# Editing a minibinder against a Deinococcus outer membrane protein

The target was an outer membrane protein beta-barrel domain-containing protein from Deinococcus.

Target sequence: MRRTLTALTALSLAATLTAPASAAAVWAGVDATTSGYGVHAGTALLPIPFIGTVGVEGSAERPWQTTDTTYNRYAAGVTLRDLNLPLTKVDAFATVGGQLTAGSNENRFALYGETGLRGPVFGPAGWRAFVRASTAGQIGAGIGLELRF

Starting minibinder: GLTEKEKEAAALKFKIRILEAMIEITEEIANSSDDDESVEKAAKEIVKVLKEQIEAARKLVKKLEQ

Backbone model:
Amino acid sequence: MRRTLTALTALSLAATLTAPASAAAVWAGVDATTSGYGVHAGTALLPIPFIGTVGVEGSAERPWQTTDTTYNRYAAGVTLRDLNLPLTKVDAFATVGGQLTAGSNENRFALYGETGLRGPVFGPAGWRAFVRASTAGQIGAGIGLELRF
Amino acid sequence: GLTEKEKEAAALKFKIRILEAMIEITEEIANSSDDDESVEKAAKEIVKVLKEQIEAARKLVKKLEQ
Repeated sequence: MRRTLTALTALSLAATLTAPASAAAVWAGVDATTSGYGVHAGTALLPIPFIGTVGVEGSAERPWQTTDTTYNRYAAGVTLRDLNLPLTKVDAFATVGGQLTAGSNENRFALYGETGLRGPVFGPAGWRAFVRASTAGQIGAGIGLELRF
Repeated sequence: GLTEKEKEAAALKFKIRILEAMIEITEEIANSSDDDESVEKAAKEIVKVLKEQIEAARKLVKKLEQ
């Protein structure tokens, strides 16, 4: 079970990182959240004029403390990014999707949503800050660093 | 059809509606997180920035519609 989930997570990340150069913009980053730390990656699929960009994003997160009741989190969702705002280089993003929390002998599915902000650091590097809630009642917040291509 | 300014104004109004929905969701998360100061603080900061951006966007809509 764990090797299969780890392999699926690594394969998803590798597939995202190997996307063709002619594909829409891609991004990958690391996050620290109230429940743990992890990585995320995604790709843009459809620009919507005047509104933003629709894409997909996957993520994997490991809890800060490992206990019998803590679980790794694996998630995939549809994201709306590039909600360009007139005053600053900070934009908004929102993501909705499904998550699996995987423990030693139990997997649990839930729907989740994130809302947040993104901004630049330098070059392809940027930051993000977000909050998250799930239908399983999990609520969290996070910050991250992201490379955007 | 609509002019380019009218299209921009309509799109910006729709973007404002999206940002307002994000504020509502973020505020619900803040209210549900009274026991977690980190989540509450993050949510309130996100809402503050979104409100500032909406205010600016509304002013731009008014200019586009003049």

All structures and binding outcomes here were predicted by computer, and none was measured.

## Round 1: S32V/S33F

S32V/S33F made the modelled interaction much weaker. Both binder serines, at the end of helix 1 and in the following loop, had only grazed target I139. With larger, hydrophobic replacements, the binder could not be placed reliably, leaving no contacts to interpret.

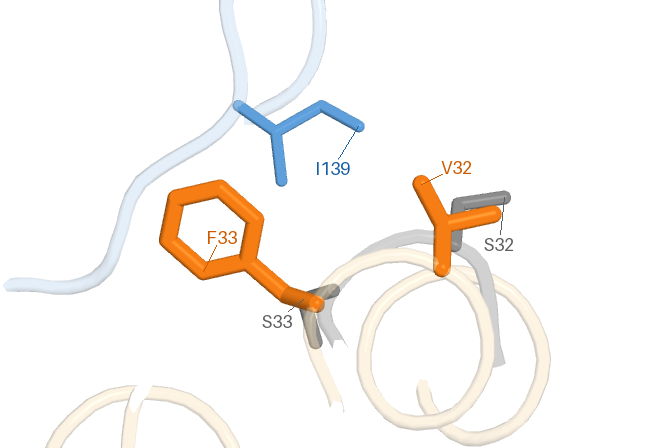
S32V/S33F near target I139, with old side chains in gray, new ones in orange and target residues in blue. Throughout, dashed lines are the polar contacts of just the one model drawn; the text goes by what most predictions agree on, which may be fewer bonds.

## Round 2: L19N

L19N underperformed the starting design in silico. The helix 1 leucine had rested against target loop residue L85, whereas asparagine hydrogen-bonded to the backbone of target L83. Binder I18 also lost target L80. The new bond may not have repaid the cost of putting a polar group among leucines.

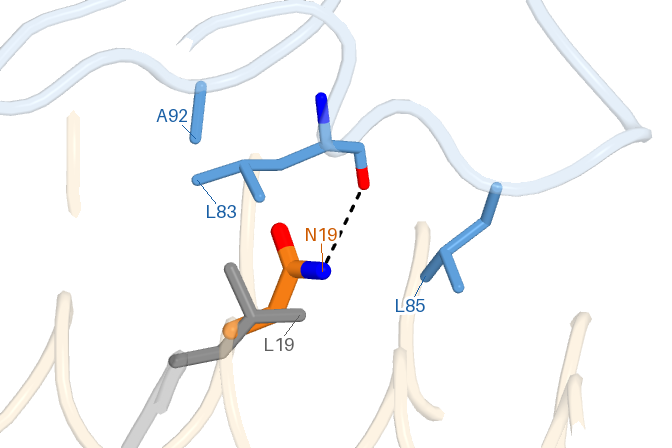
L19N with target L83, L85 and A92.

## Round 3: T26I/A42V

T26I/A42V left the prediction about level. In helix 1, binder position 26 traded its hydrogen bond to target T115 for packing against T115 and V131. In helix 2, valine reached target A141, which alanine had only brushed. Some contacts elsewhere disappeared, so gains and losses may have cancelled.

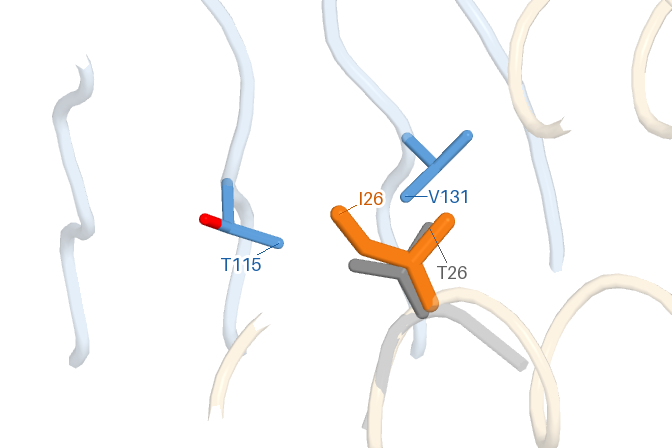
T26I with target T115 and V131.

## Round 4: A11G

The predicted effect of A11G was neutral. Removing this helix 1 methyl group reduced packing against target F50 to a light touch, and binder K15 lost its hydrogen bond to the F50 backbone. Binder K15 and L19 both gained target L83, perhaps compensating.

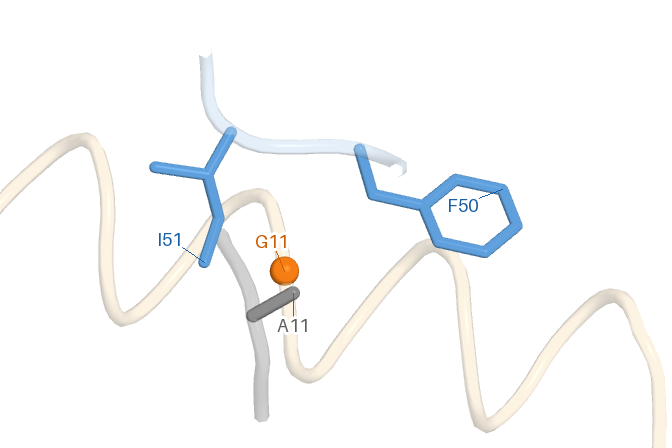
A11G with target F50 and I51.

## Round 5: I18M/I25S

I18M/I25S, both in helix 1, came out roughly even with the starting design. The flexible methionine kept target L80 and added I51 and L83, while serine gave up a marginal contact with target T115. The wider reach brought no net predicted benefit.

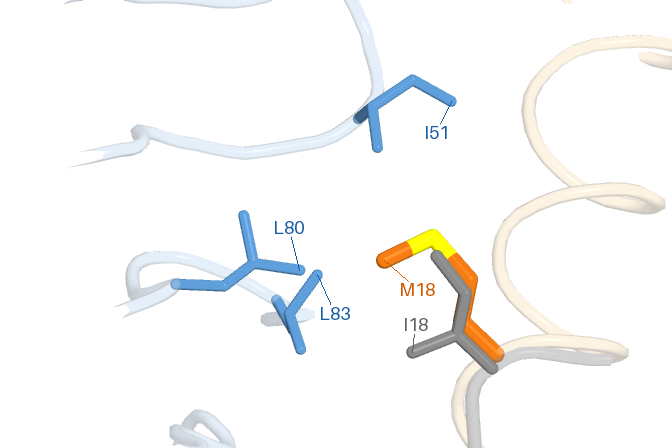
I18M with target I51, L80 and L83.

## Round 6: I46V/E52Q

With I46V/E52Q, the modelled interaction got weaker. Binder I46, in helix 2, had spanned target strand residues L117, F130 and V131, but the shorter valine held only L117. Binder position 52 had no lasting target contact before or after.

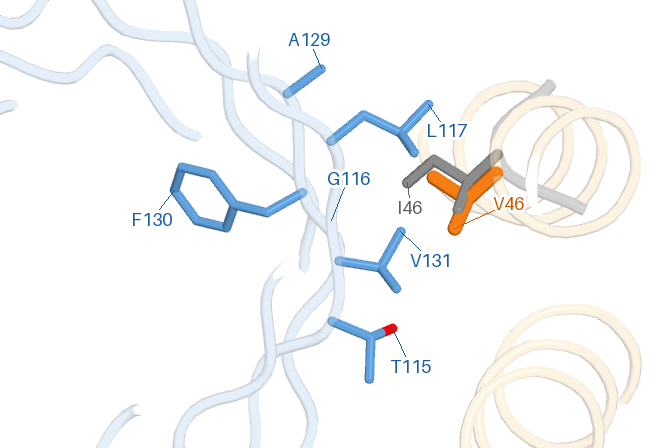
I46V with target L117, F130, V131 and their neighbours.

## Round 7: I46V

I46V alone also came out behind in the prediction. Target F130 and V131 were again lost, and this replacement was enough to cause a setback without E52Q. Isoleucine's extra carbon probably helped bridge the neighbouring strands.

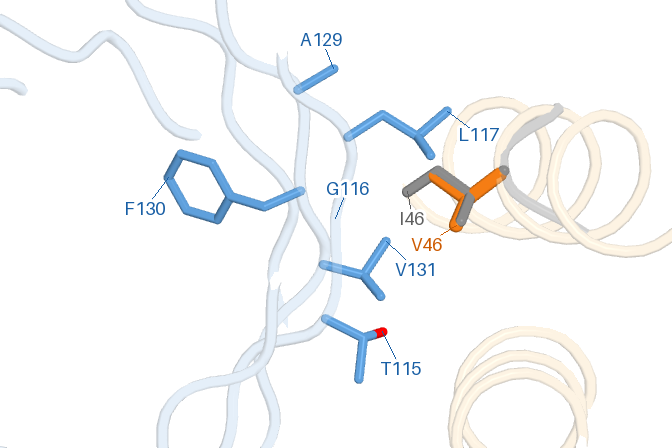
I46V among target T115 to L117 and A129 to V131.

## Round 8: S32Y/Q53I

S32Y/Q53I had a strongly negative predicted effect. Tyrosine packed against target I139, and isoleucine, in helix 2, kept glutamine's contact with target L85. However, binder L19 lost target L85 and binder I46 lost target V131. These changes did not clearly explain so large a drop, and neither replacement was tried alone.

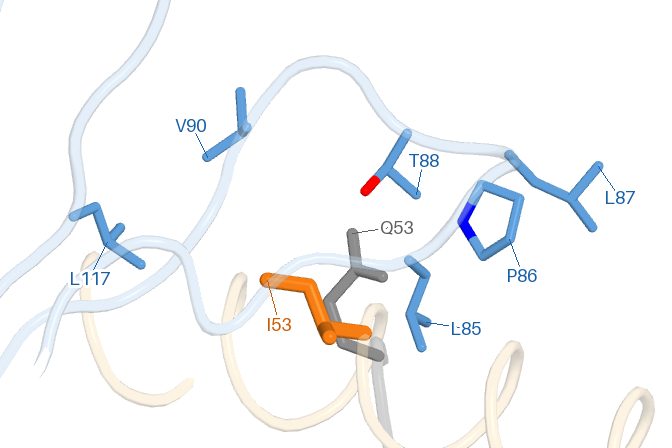
Q53I with target L85, P86, V90 and nearby residues.

## Round 9: Q53M

Q53M outperformed the starting design in silico and became the running best. Binder position 53 shifted its contact from target loop residue L85 to strand residue D91, and binder I25 settled against target T115, although a few other contacts were lost. Methionine is as flexible as glutamine but nonpolar, which may suit a spot flanked by hydrophobic residues.

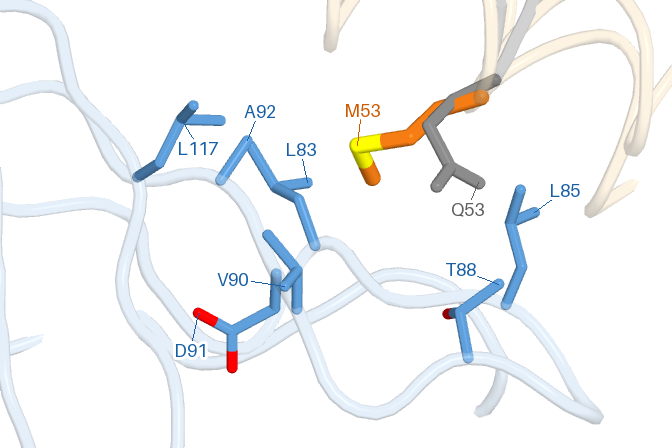
Q53M with target L85, V90, D91, A92 and nearby residues.

## Round 10: K15R/V49A

K15R/V49A fell far behind the Q53M design in the prediction. Binder K15 had hydrogen-bonded to the backbone of target F50, I51 and N84, while binder V49 lay against target L117. No dependable binding pose emerged afterwards. Arginine's broader tip might have fitted poorly, or alanine might have left a gap.

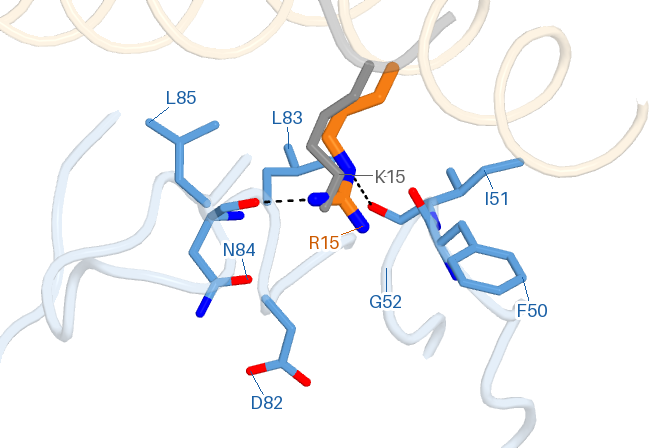
K15R with target F50, I51, N84 and their neighbours.

## Round 11: V39E

The modelled interaction became much weaker with V39E. The helix 2 valine had sat against target I139 and G140. Glutamate kept both, added A141 and hydrogen-bonded to target T34. Despite the extra contacts, partly burying a charge on this nonpolar patch probably cost too much, because the carboxylate would have to shed water.

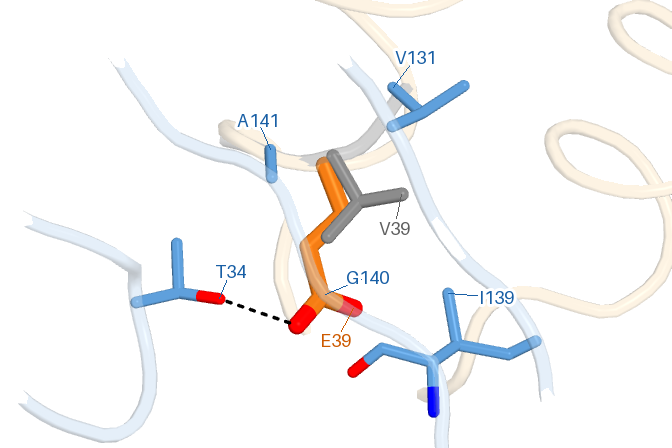
V39E with target T34, I139, G140 and A141.

## Round 12: I29T/I46L

I29T/I46L underperformed by a wide margin in silico. The smaller threonine in helix 1 kept target V131 but lost A133. Leucine at binder position 46 kept target L117 but swapped F130 and V131 for T115 and G116, and binder M53 lost target D91. The pattern echoed I46V, suggesting that isoleucine's shape mattered, though I29T could share the blame.

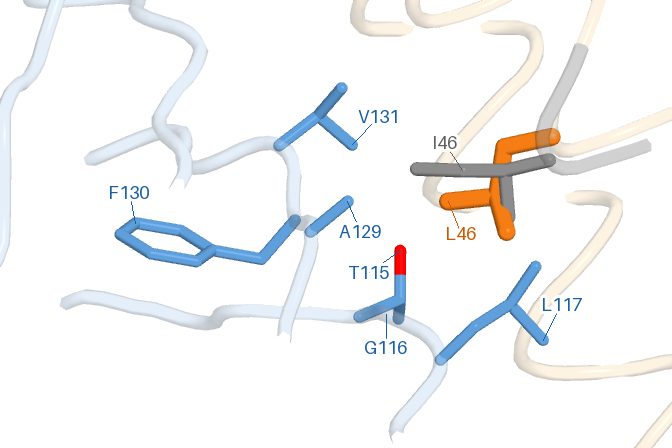
I46L with target T115, G116, L117, F130 and V131.

## Round 13: F14I/L50Y

F14I/L50Y came out ahead in the prediction and joined Q53M in the running best. Binder position 14, in helix 1, touched target I51 with either side chain. In helix 2, leucine had scarcely reached target A92 and L117, but tyrosine lay against both and G116, hydrogen-bonding to the G116 backbone. Glycine leaves room on a strand's surface for a ring, making tyrosine a plausible contributor, although it was never tested separately.

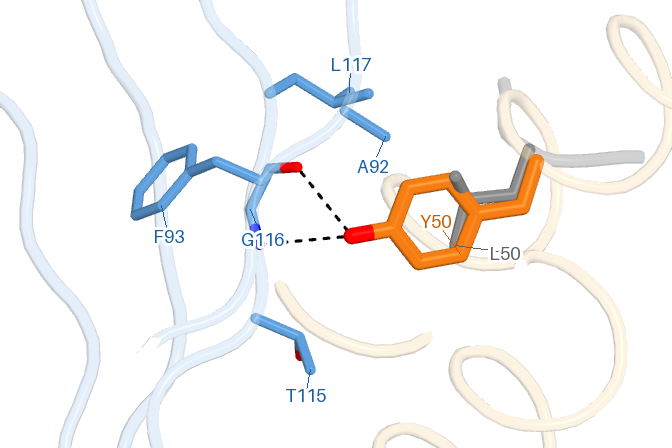
L50Y with target A92, G116, L117 and their neighbours.

## Round 14: E24D/A42I

E24D/A42I made little predicted difference. Binder position 24, in helix 1, stayed clear of the target. Isoleucine at position 42 gained target V131 and A141, but binder A43 and I46 lost V131, so the packing seemed merely to be redistributed.

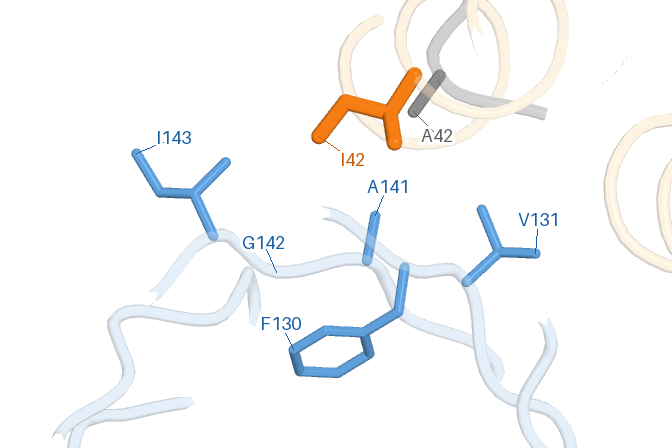
A42I with target V131, A141 and nearby residues.

## Round 15: S32A/R58K

S32A/R58K roughly matched the running best in silico. Alanine skimmed target I139 as serine had, and binder position 58, in helix 2, made no steady target contact. Position 32 thus tolerated a small side chain, whereas both pairs that enlarged it had fared far worse.

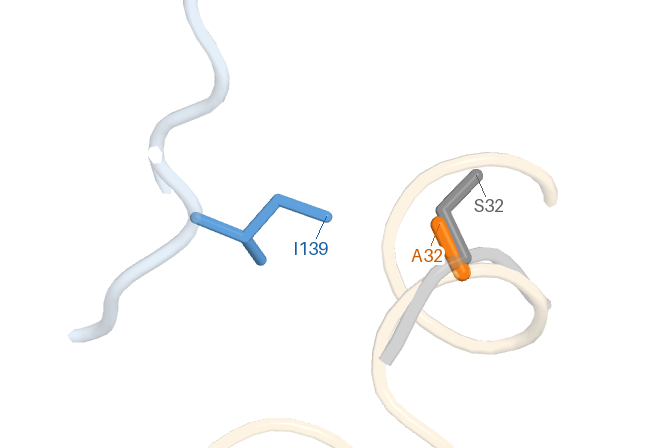
S32A beside target I139.

## Round 16: E4L/A11G

E4L/A11G strengthened the modelled interaction, and both replacements were carried forward. Near the start of helix 1, leucine packed against target F50, which glutamate had hardly touched. Binder E8 gained F50 too, while glycine again loosened position 11's contact with it. Since A11G alone had been neutral in an earlier design, leucine meeting the aromatic ring was the likelier source of the gain.

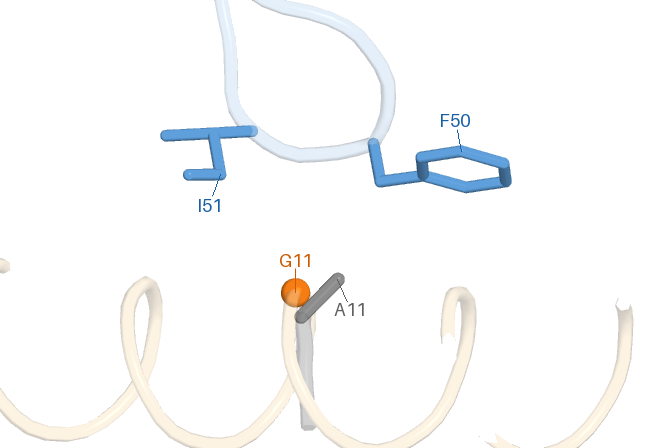
A11G with target F50 and I51.

## Round 17: L12P

The predicted effect of L12P was negative. The leucine had only brushed target F50 and L85, yet with proline, binder L4, K7 and E8 all lost F50. Proline cannot donate a backbone hydrogen bond, so it probably distorted helix 1.

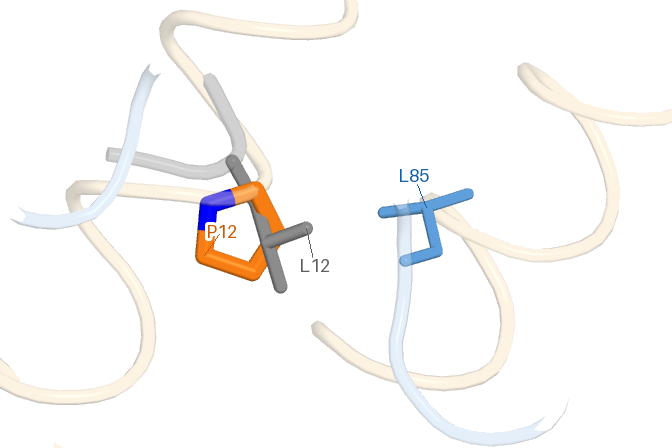
L12P near target L85.

## The resulting design

The best design carried E4L/A11G/F14I/L50Y/Q53M. It came out far ahead of the start in the prediction, with a confidently modelled interface.

Final minibinder: GLTLKEKEAAGLKIKIRILEAMIEITEEIANSSDDDESVEKAAKEIVKVYKEMIEAARKLVKKLEQ

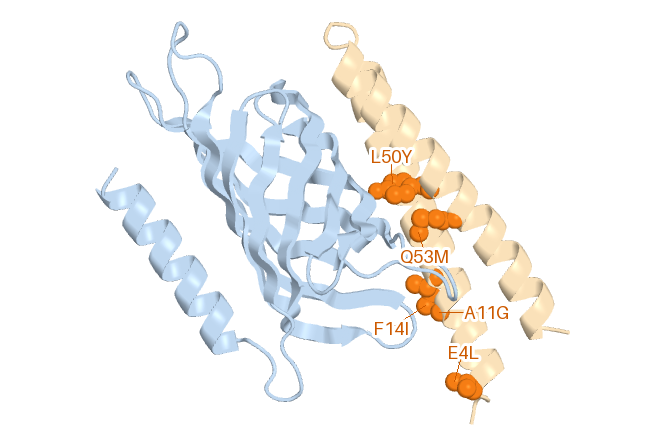
The whole final complex, with the target pale blue, the binder pale orange and side chains that differ from the start as orange spheres.

## What this target wants

The predictions favored mostly hydrophobic side chains spread across the target's strands. In binder helix 2, that meant nonpolar V39 over target I139 to A141, isoleucine at 46 reaching target F130 and V131, and flexible methionine at 53 beside target D91. The best design also had V49 against target L117 and a tyrosine at 50 combining packing with a backbone hydrogen bond at target G116.

In binder helix 1, the favored design placed leucine at 4 against target F50, with hydrophobic I14, I18, M22 and I29 covering a stretch from target I51 and L80 to A133. Binder K15 and T26 hydrogen-bonded to the target's N84 backbone and T115 respectively, though the T26 bond appeared replaceable by packing.

The predictions argued against a negative charge at binder position 39, asparagine at 19, valine at 46 and proline at 12. Bulk at 32 and the replacements K15R, V49A, I29T, I46L, S33F and Q53I were also suspect, but were seen only in pairs. Extra contacts alone did not ensure stronger predicted binding, particularly when they brought polar groups onto hydrophobic patches.